Q: The target is a class I SAM-dependent methyltransferase.

Target sequence: MNHADHVALIEDGVEGRGGRWADLGSGEGAFTLALADVLGPEAHIVAVDKDSHVLRAIAGRFETRVADFTRPLDLKDLDGVLMANSLHYVRDKEPVLTAVHAMLREGGRLIVVEYGTDRGNAWVPYPFSYQRWETMAARAGFTGTRLLRTVPSHWLGSMYSAVSEAPPHPGRPSGPSRHLPMNGEELGTSP

Starting binder: MSPDELKNLPVLEELLRLARRARAGLPSPPPRVPVNARIVAEMAKMDEDDLRTVARGVRRRLAE

A model of the two together, with the target as the first chain:
Amino acid sequence: MNHADHVALIEDGVEGRGGRWADLGSGEGAFTLALADVLGPEAHIVAVDKDSHVLRAIAGRFETRVADFTRPLDLKDLDGVLMANSLHYVRDKEPVLTAVHAMLREGGRLIVVEYGTDRGNAWVPYPFSYQRWETMAARAGFTGTRLLRTVPSHWLGSMYSAVSEAPPHPGRPSGPSRHLPMNGEELGTSP
Amino acid sequence: MSPDELKNLPVLEELLRLARRARAGLPSPPPRVPVNARIVAEMAKMDEDDLRTVARGVRRRLAE
């Protein structure tokens, strides 16, 4: 894929311009550059990768952080998170998705770009089809998960992009309290 | 393609070098280290995103 293809994969997952985003597992920054084009010059993007060598490709243009995104990051109140071809290296995705949810502001977005297969190999050990992604994202407390685009891959059949939204609270509402809630998480009467 | 065929970083780097040359239609130089020519041919069919995925996967396995 070229740069325009990377933009096309993610652009429909972004609402508006600007904001604070993190690219988790950015590599050499192919999707970091695409995200910057979509968000425009007022956006602030932090590119995170545990390999300092690959981050050199973009360190002159973006804030970079040499870190393992499976470990705690001091990131919060983000408008969005991008994980392009990085989550499939993680076997137990639920702790990572919980941490990503906590990094996002209320209504913040998670965009993933992944191979459209459930069959792993030595290079893509823990892939997840869009159908499995819907289930995993919902279990982690994300809402509104939708498919953005699917492109052919001569190697693994397809790649897809998807977006999800971080709700105001992780998973499900607390039970009733005898005291007034300290936040605005009082729920309606939904079944 | 077997995971055991990607045993170390020098082999990965040589496979990537030869595959990228083959994708570009350039002559194949003598390998600097022994590599499986079938793997070079398979990798030559991959685009750059796929090659980056392979490289990251191998580096992660070698770091375990």
């Amino acid at each position: 894929m070229n740069h325009a293809d990377h933009v096309a994969l993610i652009e429909d997952g972004v609402e508006g311009r600007g904001g604070r985003w993190a690219d988790l597992g950015s590599g050499e920054g192919a999707f970091t550059l695409a995200l910057a084009d979509v968000l425009g010059p007022e956006a602030h993007i932090v590119a995170v990768d545990k390999d300092s060598h690959v981050l050199r490709a973009i360190a002159g243009r973006f804030e970079t952080r040499v870190a393992d995104f499976t470990r705690p990051l001091d990131l919060k109140d983000l408008d969005g998170v991008l994980m392009a071809n990085s989550l499939h290296y993680v076997r137990d995705k639920e702790p990572v998705l919980t941490a990503v949810h906590a990094m996002l502001r209320e209504g913040g977005r998670l965009i993933v770009v992944e191979y459209g297969t459930d069959r792993g190999n030595a290079w893509v050990p823990y892939p997840f089809s869009y159908q499995r992604w819907e289930t995993m994202a919902a279990r982690a407390g994300f809402t509104g998960t939708r498919l953005l685009r699917t492109v052919p891959s001569h190697w693994l059949g397809s790649m897809y992009s998807a977006v999800s939204e971080a709700p105001p609270h992780p998973g499900r509402p607390s039970g009733p309290s005898r005291h007034l809630p300290m936040n605005g998480e009082e729920l309606g009467t939904s079944p | 393609m077997s995971p055991d065929e990607l045993k170390n970083l020098p082999v990965l780097e040589e496979l990537l070098r030869l595959a990228r040359r083959a994708r570009a239609g350039l002559p194949s130089p003598p390998p600097r280290v022994p590599v499986n020519a079938r793997i070079v041919a398979e990798m030559a069919k991959m685009d750059e995103d796929d090659l980056r995925t392979v490289a990251r996967g191998v580096r992660r396995r070698l770091a375990e």

A: All structures and outcomes here are computed predictions, not laboratory measurements.

Q: The first trial is P3E, at a binder loop proline that rests against the target's A122. What happens to predicted binding?

A: It likely stays put, so the starting design remains the parent sequence, the best so far. The glutamate lies against the target's W123, while the binder's M1 loses that ring and its R52 loses a salt bridge to the target's E28. These contacts may matter little or offset one another.

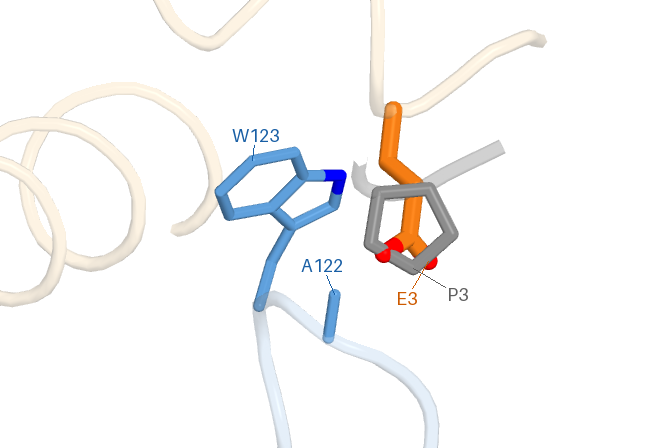
P3E beside the target's A122 and W123, with the old side chain gray, the new one orange and target residues blue. Each close-up shows one of several predicted models, with close polar atoms joined by dashes; the text goes by what most predictions agree on, which may be fewer bonds.

Q: The binder's loop residue L6 touches the target's W123. With L6F, would it be expected to hold on more firmly?

A: Yes, a firmer hold is predicted, and L6F joins the parent sequence. Phenylalanine meets the same tryptophan, probably offering it a broader, aromatic surface.

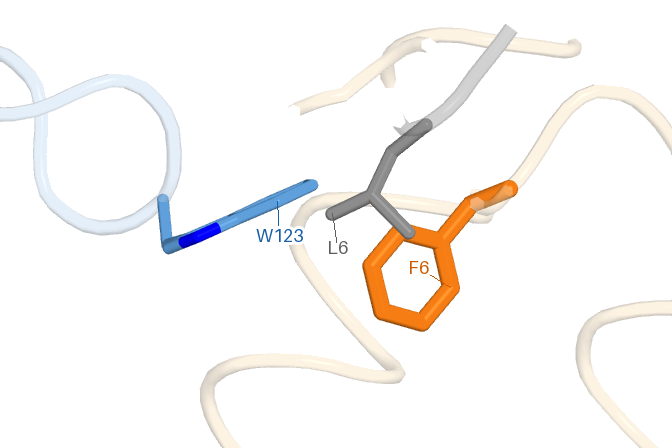
L6F beside the target's W123.

Q: D47M replaces a loop aspartate that hydrogen-bonds to the backbone of the target's M1. Would skipping it mean missing a better design?

A: No, predicted binding falls sharply, and the binder has no reliable placement. Methionine cannot match the carboxylate's hydrogen bonding, which may help anchor this loop.

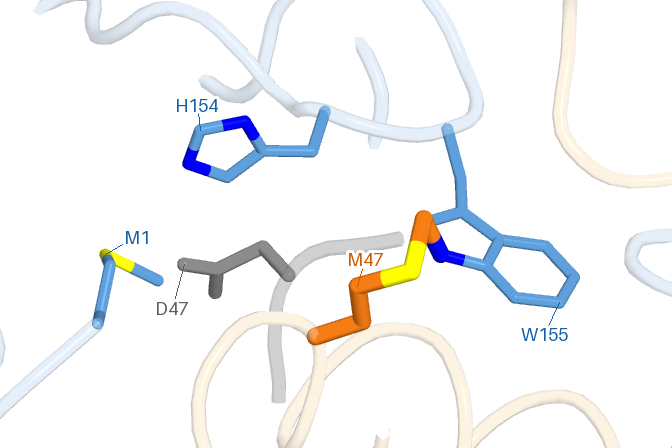
D47M with the target's M1, H154 and W155.

Q: In the binder's third helix, D50 hydrogen-bonds to the target's Y115 and S153 and lies against W155. What happens in the D50S variant?

A: Binding likely goes down a long way. Serine keeps the Y115 and W155 contacts but loses S153, and the binder's D47 switches from the target's M1 to S153. Serine seems too short to bridge two hydroxyls as aspartate does.

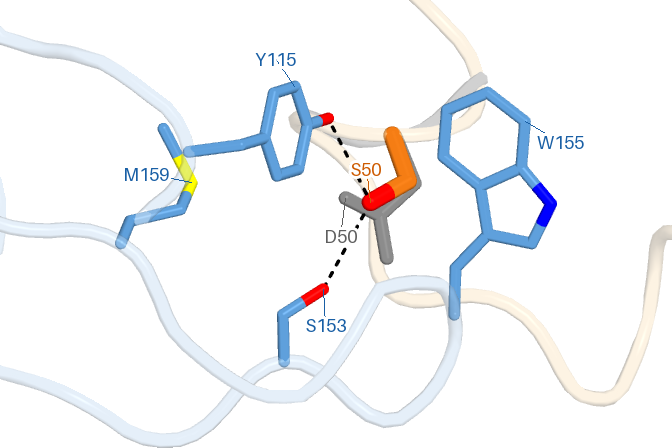
D50S among the target's Y115, S153, W155 and M159.

Q: The next trial combines R52V, T53W, R56Q and G57L in that helix. R52 grazes the target's H6, E28 and A30, and G57 its Y89 and W123. T53 hydrogen-bonds to the target's Y115 and Y89 and touches W155, while R56 bonds to the target backbone at G25 and N85 and leans on Y89. Would the modelled hold be firmer?

A: No, it is predicted to be far weaker, with no dependable binding position. Tryptophan may be too bulky for threonine's space, but no single substitution can be blamed.

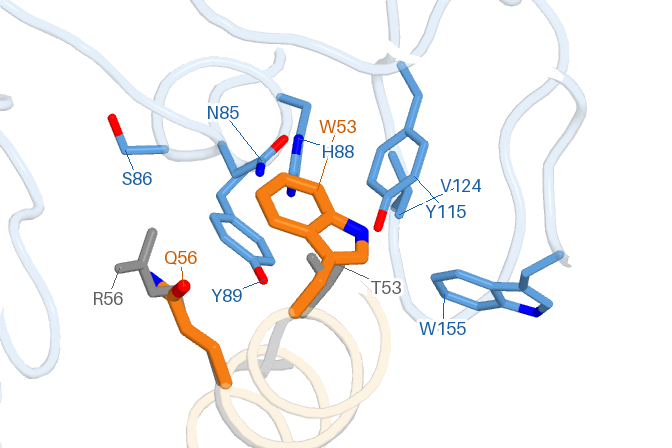
R56Q and T53W laid onto the earlier design's pose, near target residues including N85, Y89, Y115 and W155.

Q: R60, also in the third helix, rests on the target's Y89, near its positively charged K50. Would dropping R60M mean missing an improvement?

A: No, it is predicted to bind about the same. Methionine keeps the Y89 contact, and removing the charge brings no evident gain, so the repulsion is probably minor. R60 stays.

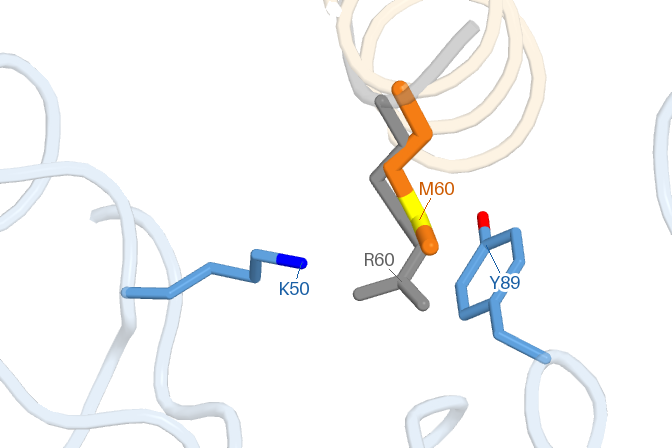
R60M beside the target's K50 and Y89.

Q: V54, in the same helix, touches the target's W123 and W155. What does V54L do to predicted binding?

A: It likely goes up, and V54L enters the parent sequence. Leucine touches both tryptophans and plausibly fills the space better. Elsewhere, the binder's R61 replaces P3 against the target's A122, and R56 loses its bond to the target's N85.

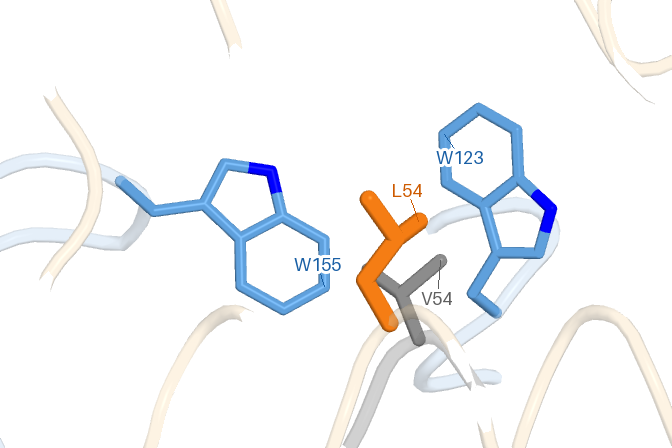
V54L with the target's W123 and W155.

Q: Now take F6M, T53R, R60I and R61A together. On the target, F6 touches W123, T53 meets Y115 and W155, R60 meets Y89, and R61 meets A122. Would the predicted grip tighten?

A: No, it is expected to loosen greatly, and the binder's placement becomes uncertain. Both trials that enlarge T53 fare badly, which suggests limited room there, though neither isolates that substitution.

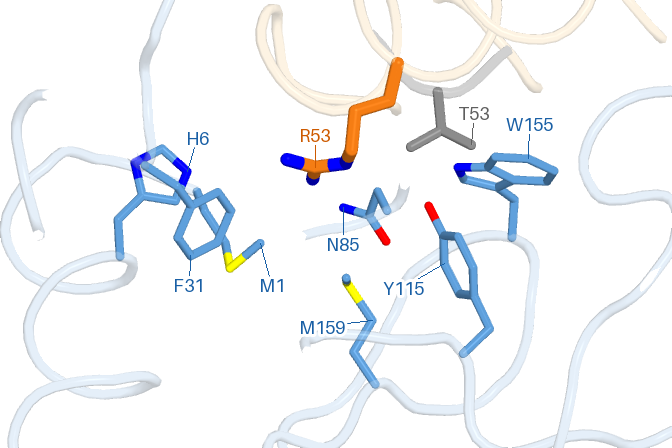
T53R among target residues including F31, N85, Y115 and W155.

Q: I39, in the binder's second helix, has no steady contact with the target. Would leaving out I39V forfeit a gain?

A: No, predicted binding is about the same. Valine makes no lasting contact either, so the lost carbon probably matters little.

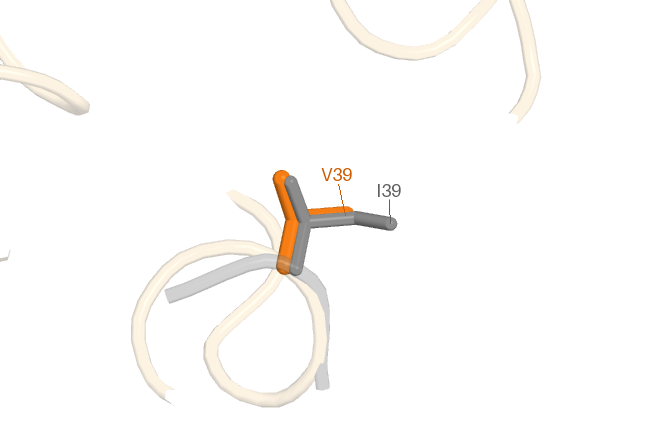
I39V, with no target residue close enough to draw.

Q: What happens with K7R, at a loop lysine that has no regular partner on the target?

A: Binding likely stays put. Arginine keeps the positive charge and also finds no partner, which may be why.

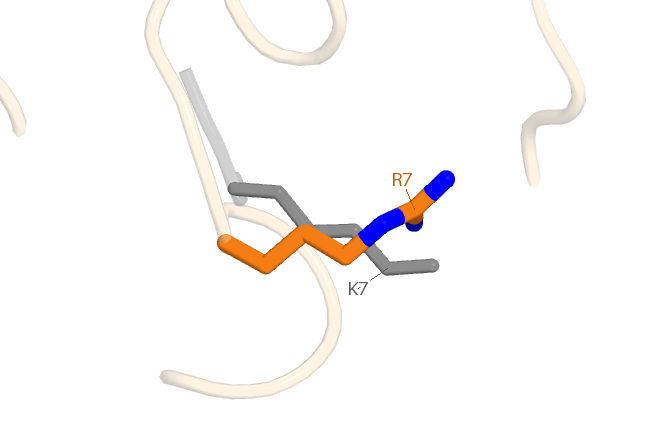
K7R, with no target residue within drawing range.

Q: L9, in the binder's first helix, also lacks a stable target contact. Would L9E give a firmer modelled hold?

A: No, it is predicted to hold about as firmly as before. Glutamate does not engage the target, so its charge seems tolerated. The parent sequence still carries just L6F and V54L.

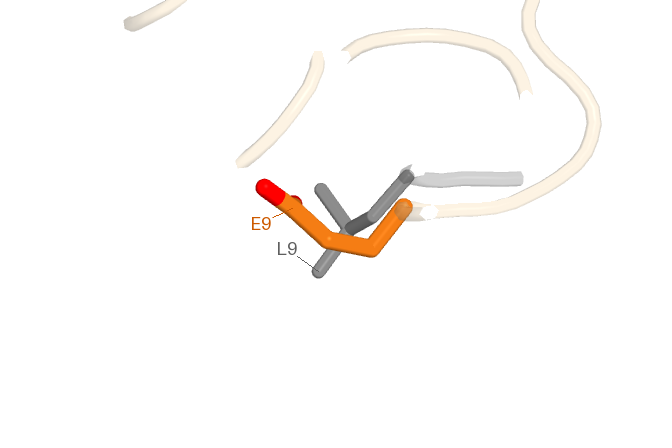
L9E, with no target residue near enough to show.

Q: V58, in the third helix, sits against the target's W123. Would passing over V58F mean missing a better design?

A: No, predicted binding declines. Phenylalanine still touches W123, and the binder's P3 and R56 regain the target's A122 and N85, respectively. Those contacts do not explain the decline, although the larger ring may fit less comfortably.

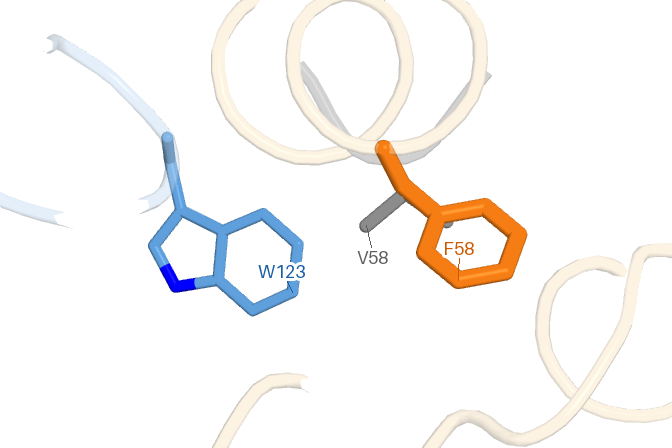
V58F beside the target's W123.

Q: The next trial joins the loop substitutions D4A, E5D and N8S with I39V. None of the old residues steadily touches the target. What happens to predicted binding?

A: It likely goes up, and all four enter the parent sequence. The new residues make no steady contacts, but the binder's P3 returns to the target's A122. The loop may settle more favorably, though the cause is unclear. I39V alone makes little difference in its earlier trial, and the others are not tried separately.

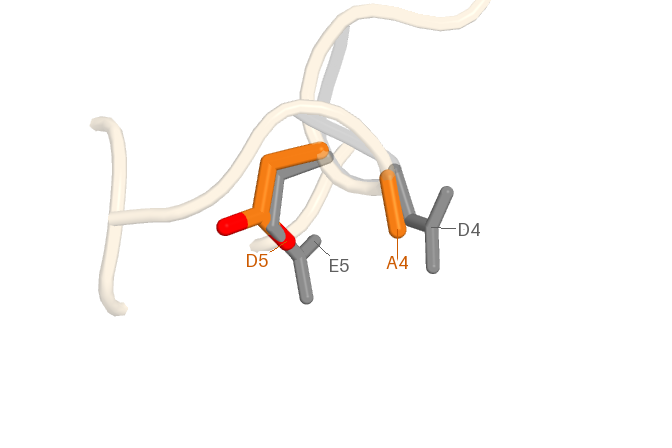
D4A and E5D, with no target residue close enough to draw.

Q: Consider L9R, V11G, L54F and V58H together. In the first helix, L9 and V11 lack steady target contacts, while L54 touches the target's W123 and W155, and V58 its W123. Would the binder be expected to hold more firmly?

A: No, far less firmly by prediction. F54 still meets both tryptophans, and H58 touches and hydrogen-bonds to W123. R9 brushes the target's D51, G11 has no partner, and the T53 backbone gains a bond to the target's Y89. Crowding at the tryptophans or a helix weakened by glycine could be responsible, but the contacts do not settle it.

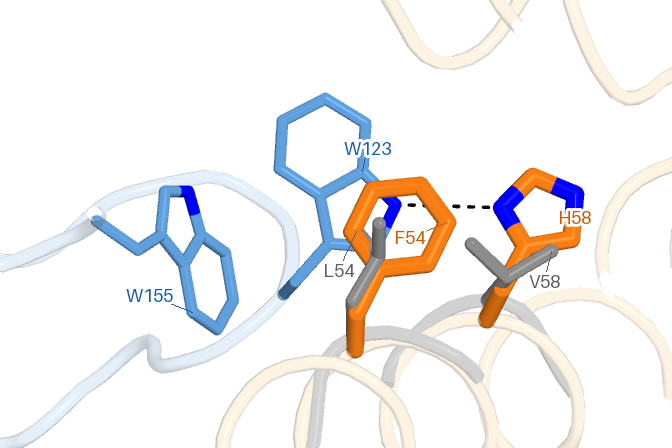
L54F and V58H with the target's W123 and W155.

Q: L54K changes only that leucine against the two target tryptophans. Would omitting it mean missing an improvement?

A: No, binding is expected to decline. Lysine reaches both rings, R52 regains its salt bridge to the target's E28, and the T53 backbone bonds to the target's Y89. Placing a charge in this nonpolar spot probably costs more than those contacts return.

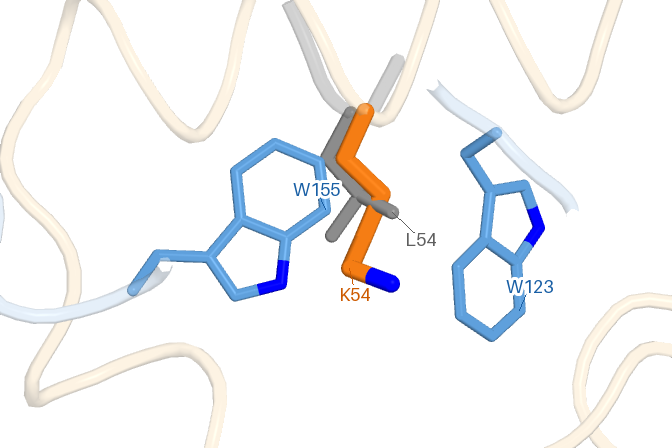
L54K beside the target's W123 and W155.

Q: What happens with L54V, which restores the starting residue at that same contact?

A: Binding likely goes down, so L54 stays. Valine still touches both tryptophans, which suggests that leucine's advantage lies in how fully it fills the space.

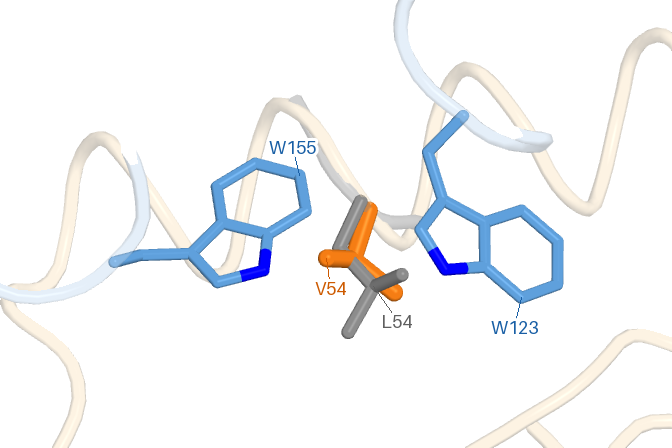
L54V beside the target's W123 and W155.

Q: The binder's R56 hydrogen-bonds to the target backbone at G25 and N85, forms a salt bridge with the target's D49 and leans on its Y89. Would R56G make the predicted hold firmer?

A: No, it is modelled as about equally firm, and R56 stays. Glycine only grazes Y89. The contacts do not explain why losing so much costs so little, though arginine's polar bonds may barely repay the cost of shedding water.

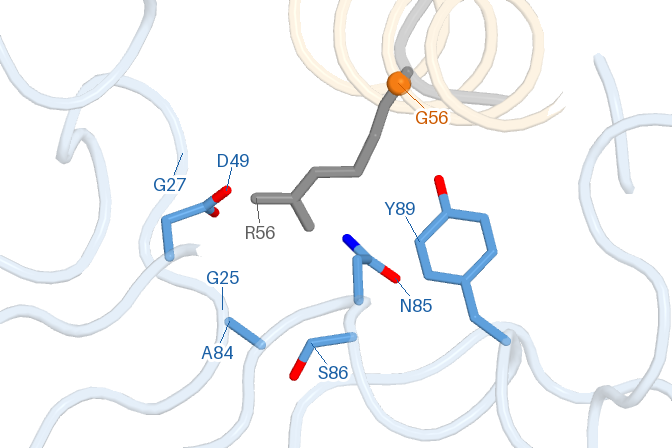
R56G with target residues including G25, D49, N85 and Y89.

Q: Which design is best overall?

A: It is the one carrying D4A, E5D, L6F, N8S, I39V and V54L. It is predicted to bind far better than the start, with a confidently modelled interface.

Final sequence: MSPADFKSLPVLEELLRLARRARAGLPSPPPRVPVNARVVAEMAKMDEDDLRTLARGVRRRLAE

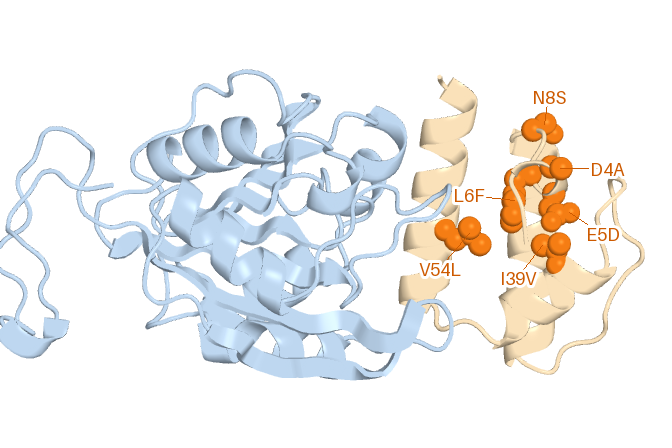
The whole final complex, with the target pale blue, the binder pale orange and side chains that differ from the start as orange spheres.

Q: What does this target want from a binder?

A: The predictions favor well-fitted nonpolar side chains around the target's W123 and W155: phenylalanine at binder position 6, leucine at 54 and valine at 58. They also favor aspartate at 47, for the target's M1 backbone, and at 50, for its Y115 and S153. A small residue like threonine seems safest at 53, though that rests on combined substitutions. The binder's M46 and D49 contact the target too, but are untested.

The predictions argue against methionine at 47, serine at 50, a smaller or positively charged residue at 54, and a bulky ring at 58. They tolerate the single substitutions tried at 3, 7, 9, 39, 56 and 60, so a residue rich in contacts need not be essential. Substitutions away from the contact surface can also improve predicted binding, at least as a group.